# A minibinder against Rpo5, one substitution at a time

Our starting design is a 65-residue minibinder that rests two helices and their connecting loop against Rpo5, a DNA-directed RNA polymerase subunit from Thermoprotei.

Starting design: NERVDNLIFMAEVFENGYYDFDYEDYKGALRKIEEVEEEYKDDPVAKAKLEKMRKKMRAFVKANQ

Target: MPRKSTTERKRKTKAEEVLEKVLNHELMPKAEVVPKDNVKALLRRLNAAPWQLPWIRSTDPLVRSLGAKPGDIIRIIRKSPTAGEIEVYRFVVPG

Predicted structure:
């Protein structure tokens, strides 16, 4: 039987790089930490208090990926059937 | 009680000045603590935790008037 040596590249192709970026987006929603200086103005725009925000645990993979800490507020971009993209906010709690 | 613990943590964030909140925000936090305290009045452990935080937050609100 002929034996074929492996000549496979040790690095990813461009197509593989694009696929990885797509998969990372699908596994983790687009999100960012709201800067501390912006939180007061944000809550006033939302006409909301921080305790009205849903919570997210600091151990959540999304929170970890952002480097967010308990006490931070994160902005999450979601698809909505009627509005296209909407911004939702969560307060980071311990654990 | 996870909800009570999370609310207490949030009130501590107000108390330590992590954000640039004003007097109305602190009053709102106090009112929320009181609301949840009434909701859990039949749970003595939760009630005791909330009472402690309410007293602490009330003093903080007074100091930041």
């Amino acid at each position: 039987m002929p034996r074929k040596s492996t000549t496979e590249r040790k690095r990813k192709t461009k197509a593989e790089e694009v696929l990885e970026k797509v998969l990372n987006h699908e596994l983790m929603p687009k999100a960012e930490v709201v800067p501390k200086d912006n939180v007061k103005a944000l809550l006033r725009r939302l006409n909301a208090a921080p305790w009205q925000l849903p919570w997210i645990r600091s151990t959540d993979p999304l929170v970890r990926s952002l480097g967010a800490k308990p006490g931070d507020i994160i902005r999450i971009i979601r698809k909505s059937p009627t509005a296209g993209e909407i911004e939702v906010y969560r307060f980071v709690v311990p654990g | 009680n996870e909800r009570v613990d999370n609310l207490i943590f949030m009130a501590e964030v107000f108390e330590n000045g992590y954000y640039d909140f004003d007097y109305e925000d602190y009053k709102g936090a106090l009112r929320k603590i009181e609301e949840v305290e009434e909701e859990y009045k039949d749970d003595p452990v939760a009630k005791a935790k909330l009472e402690k935080m309410r007293k602490k937050m009330r003093a903080f609100v007074k100091a930041n008037q």

The binder's first helix lays F9 against the target's strands and neighbouring loops, and M10 and F14 against target P50 and W51. The binder's loop, from Y18 to D22, follows the target helix bearing K36, K40 and R44. The second helix brings binder A29 and K32 up to target W51.

Each effect reflects how a model rates the interface it predicts, so structures and outcomes alike are computed rather than measured. Every round makes one substitution in the template, the best design so far.

## The first helix

We begin with F9R, which is predicted to be strongly deleterious. Binder F9 lies against target P70, G71, F91, V93 and P94, and with arginine the model cannot place the binder reliably. This largely nonpolar patch probably offers a charged side chain little compensation for losing its water.

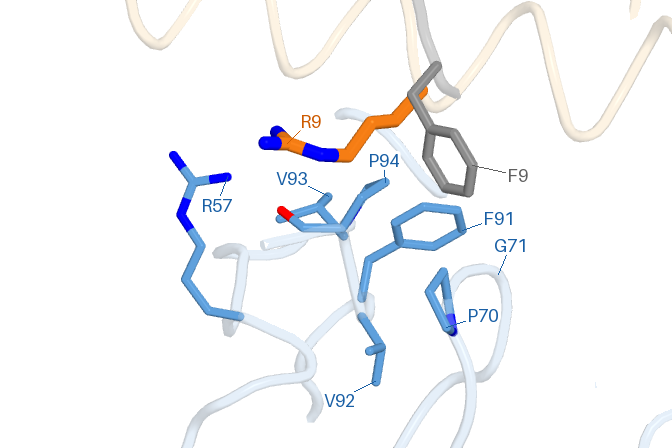
F9R laid onto the template's pose near target P70, F91 and V93, with the old side chain gray, the new one orange and target residues blue. In every panel, a dashed line is a polar contact in that particular model; the description keeps to bonds found in a majority of the models.

In round two, F14I ranks far lower. The binder's phenylalanine meets target P50 and W51, whereas the variant has no dependable binding geometry. Hydrophobicity alone seems insufficient, perhaps because isoleucine lacks the ring's reach and flat face.

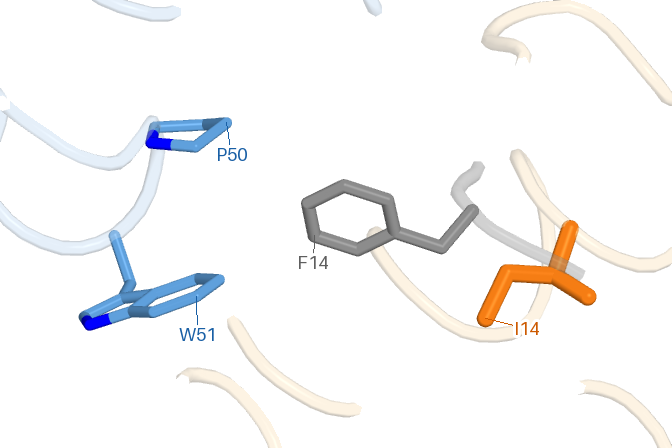
F14I laid onto the template's pose beside target P50 and W51.

Next comes R3L, predicted to be neutral. Arginine only grazes target W55, and leucine settles against it. The closer contact brings no evident advantage, so the starting design remains the template.

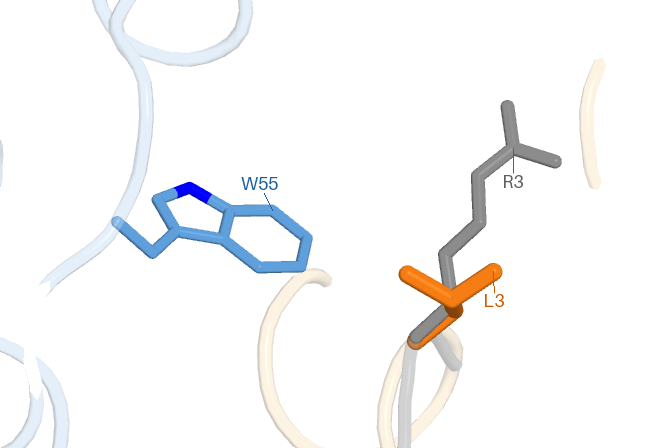
R3L beside target W55.

With N16S, the modelled interface improves. Neither side chain keeps a lasting contact with the target, and binder Y18 loses its hydrogen bond to target D72, so the contacts do not explain the gain. S16 joins the template.

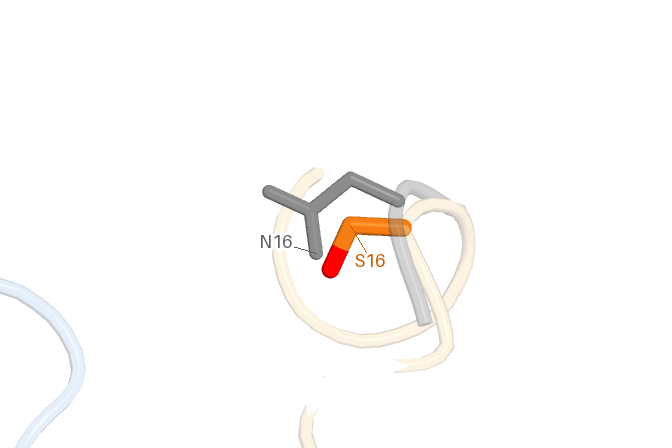
N16S, with no target residue close enough to be drawn.

## Around target W51 and R57

Round five tries G28Y, and the modelled interaction gets weaker. Glycine, in the binder's second helix, hardly reaches target W51. Tyrosine leans on target A49 and W51, while binder F21 picks up target K40. The added contacts do not account for the decline, though the bulky ring may be awkward to accommodate.

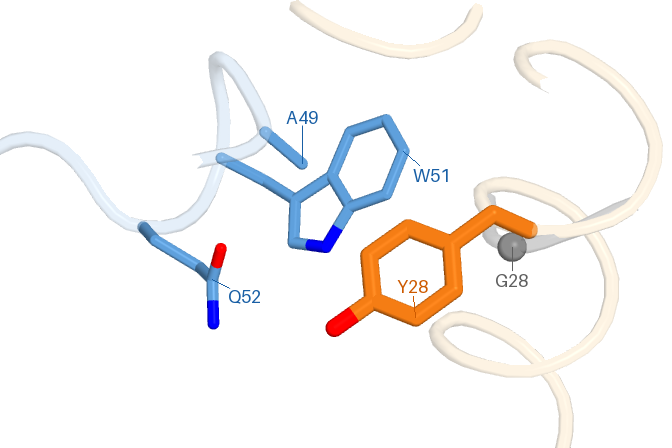
G28Y near target A49, W51 and Q52.

E2L leaves the ranking about where it was. At the start of the first helix, a salt bridge to target R57 gives way to leucine resting against that same arginine. The charge pair appears replaceable, but the template keeps E2.

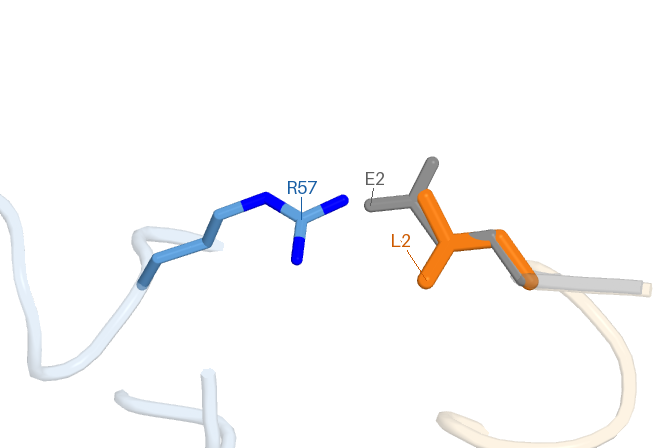
E2L beside target R57.

K32E is predicted to weaken binding. The binder's lysine lies along target W51, while glutamate only brushes W51 and Q52. Lysine's long aliphatic stem and positive charge plausibly suit an electron-rich indole better than a shorter, acidic side chain does.

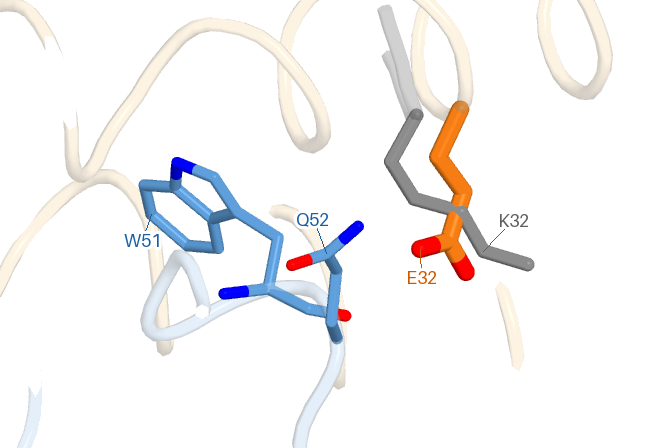
K32E near target W51 and Q52, with the old binder laid onto the new pose.

## The patch at target F91 and V93

Round eight brings F9I, and the modelled interface deteriorates sharply. Without the ring that spans target P70, G71, F91, V93 and P94, the binder's placement becomes uncertain. Since arginine and isoleucine both fare badly, the patch seems to need a broad aromatic shape as well as nonpolar character.

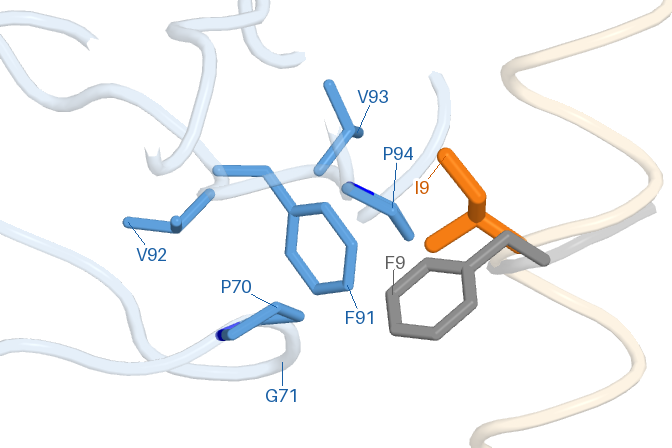
F9I laid onto the template's pose near target P70, F91, V93 and P94.

## The connecting loop

D22H ranks far below the template. Binder D22 forms a salt bridge with target R44, and the histidine variant yields no trustworthy complex. A mostly uncharged ring presumably cannot replace a carboxylate beside this basic stretch of helix.

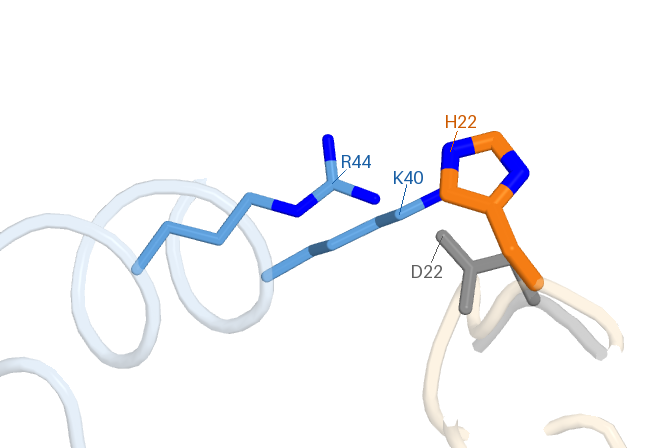
D22H laid onto the template's pose near target K40 and R44.

For Y18N, the prediction is a large loss of binding strength. The binder's tyrosine rests on target K36, and with asparagine the model is unsure how the partners meet. A short amide probably gives the lysine's stem too little surface to lie against.

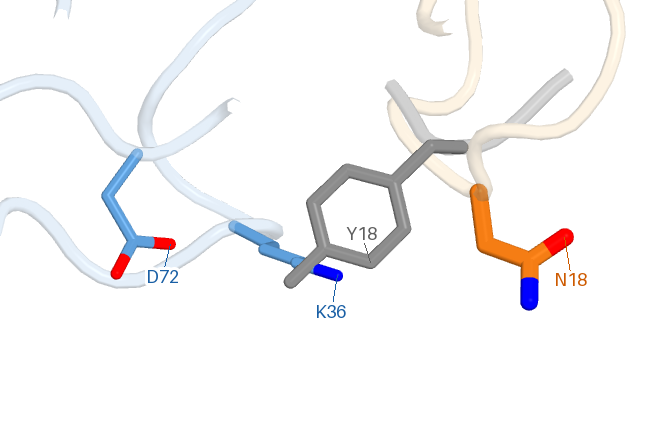
Y18N near target K36 and D72.

At the same position, Y18R is predicted to be neutral. Arginine trades the contact with target K36 for one with G71 and a salt bridge to D72, and binder V13 also reaches target G71. Taken with asparagine, this suggests the position needs a side chain long enough to find a partner. The template retains tyrosine.

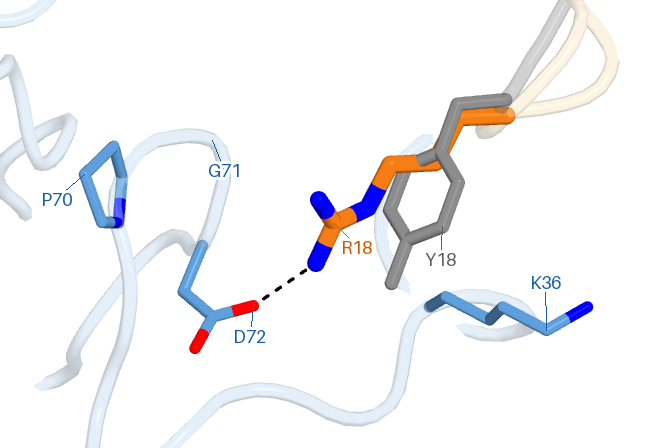
Y18R near target K36, G71 and D72.

One residue along, Y19L makes the modelled interaction much weaker. Binder Y19 fits against target K36, V39 and G71 and hydrogen bonds to the G71 backbone. Leucine has neither ring nor hydroxyl, which may be why no convincing arrangement emerges.

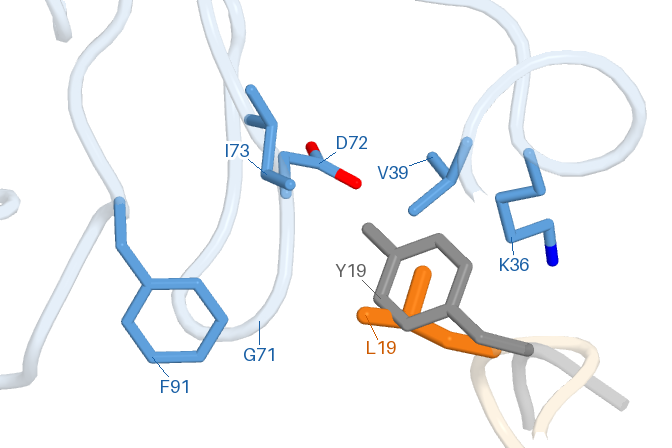
Y19L near target K36, V39 and G71.

## The second helix and the loop

In round thirteen, A29M is predicted to be strongly beneficial. Both side chains touch target W51, but long, flexible methionine can probably cover the indole more fully. Elsewhere, binder D20 gains packing against target K40, while binder V13 and F21 part from target F91 and P50, respectively. M29 is carried forward alongside S16.

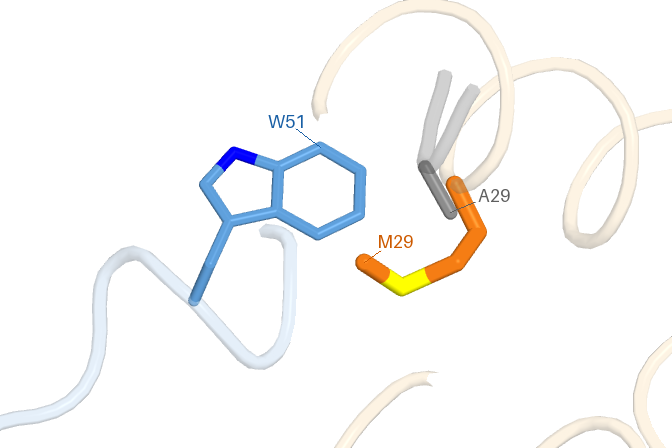
A29M beside target W51.

Against this new template, Y19M ranks far lower. Methionine keeps target V39 and reaches I73 and F91, but gives up K36 and G71, including the backbone hydrogen bond. The rest of the binder's loop shifts too: Y18 hydrogen bonds to target D72 and F21 regains target P50, while D20 loses its packing on target K40 and D22 its salt bridge to target R44. Both replacements at position 19 suggest that tyrosine's ring and hydroxyl help seat the loop.

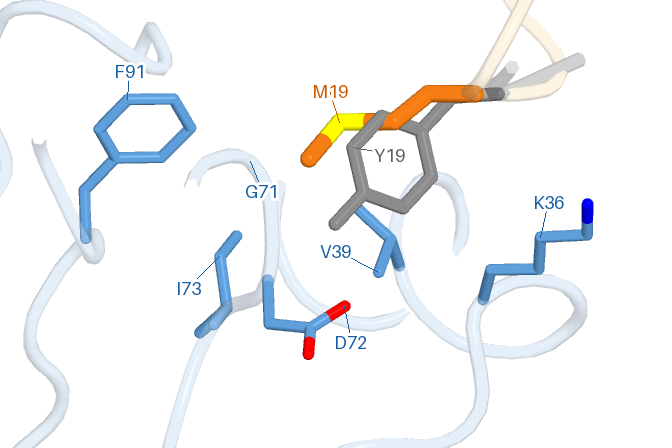
Y19M near target V39, G71, I73 and F91.

## The first helix at target W51 and W55

M10F is predicted to be deleterious. Methionine sits against target P50, W51 and F91, and phenylalanine keeps these and adds W55. Binder N6 also gains a hydrogen bond to target R57, and binder F14 and F21 meet target W51 and P50, respectively. These gains leave the outcome unexplained, although a large, rigid ring might crowd the site.

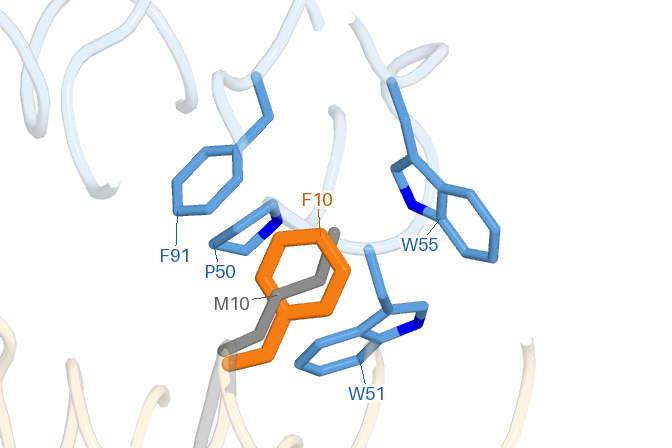
M10F among target P50, W51, W55 and F91.

M10I is predicted to strengthen binding. Isoleucine touches the same target residues as methionine, but binder L7 and F14 now both lie against target W51. A compact, branched side chain may let its neighbours close around the tryptophan without phenylalanine's bulk. I10 enters the template.

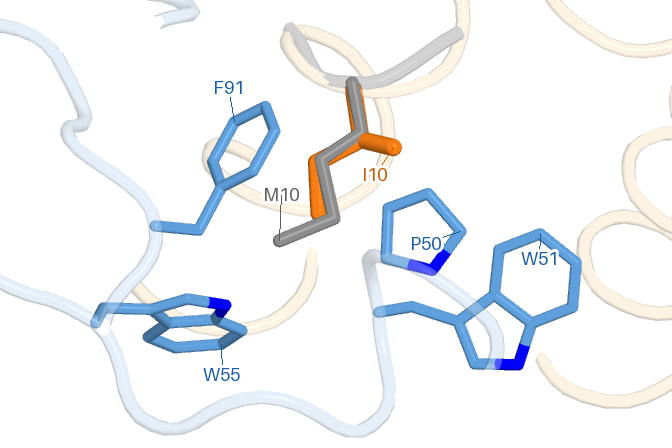
M10I among target P50, W51, W55 and F91.

With R3Y, the modelled interaction is essentially unchanged. Neither arginine nor tyrosine holds on to the target here. As with leucine earlier, the position looks peripheral, and R3 stays.

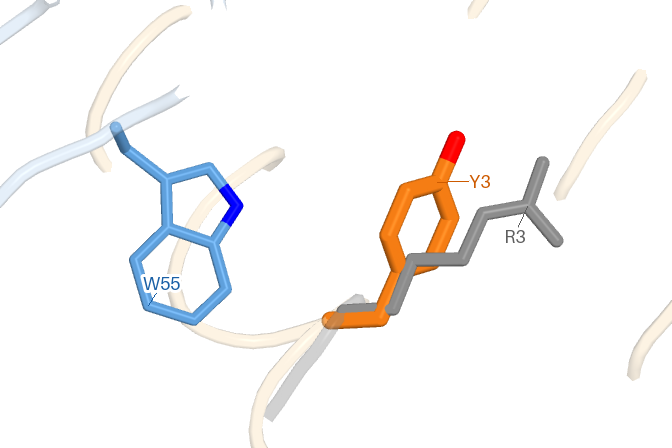
R3Y near target W55.

## The whole interface

The best design carries N16S/A29M/M10I and ranks far higher than the start, with a confidently predicted interface.

Final design: NERVDNLIFIAEVFESGYYDFDYEDYKGMLRKIEEVEEEYKDDPVAKAKLEKMRKKMRAFVKANQ

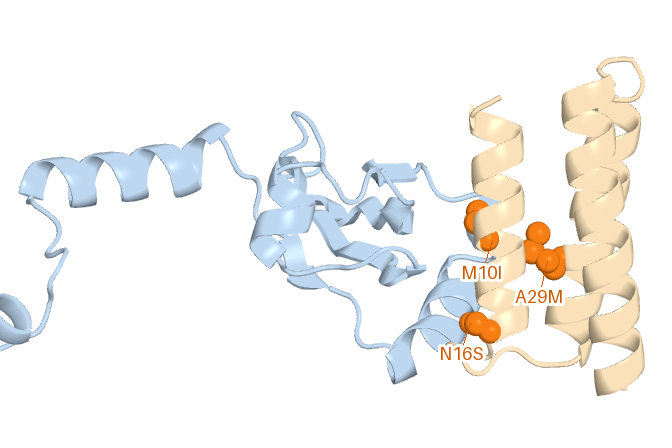
The final complex, with the target pale blue, the binder pale orange and the N16S/A29M/M10I side chains as orange spheres.

So what does Rpo5 want from a binder? The predictions favor phenylalanine at binder position 9, across the target patch of P70, F91 and V93, and at position 14, against target P50 and W51. They also favor enclosing W51 with compact isoleucine at 10, methionine at 29 and lysine at 32.

In the binder's loop, they favor tyrosine at 19, bonded to the target's G71 backbone, a long side chain such as tyrosine or arginine at 18, and aspartate at 22. In the final model, D22 pairs with target K40 and R44, and binder D25 also pairs with R44. Serine is preferred to asparagine at 16 for reasons the contacts do not reveal, while positions 2 and 3 tolerate the substitutions tried.

The predictions argue against aliphatic replacements at binder positions 9, 14 and 19, arginine at 9, a short amide at 18, histidine at 22 and an acid at 32. They also disfavor the large rings tried at 10 and 28, which touch more of the target and still rank lower.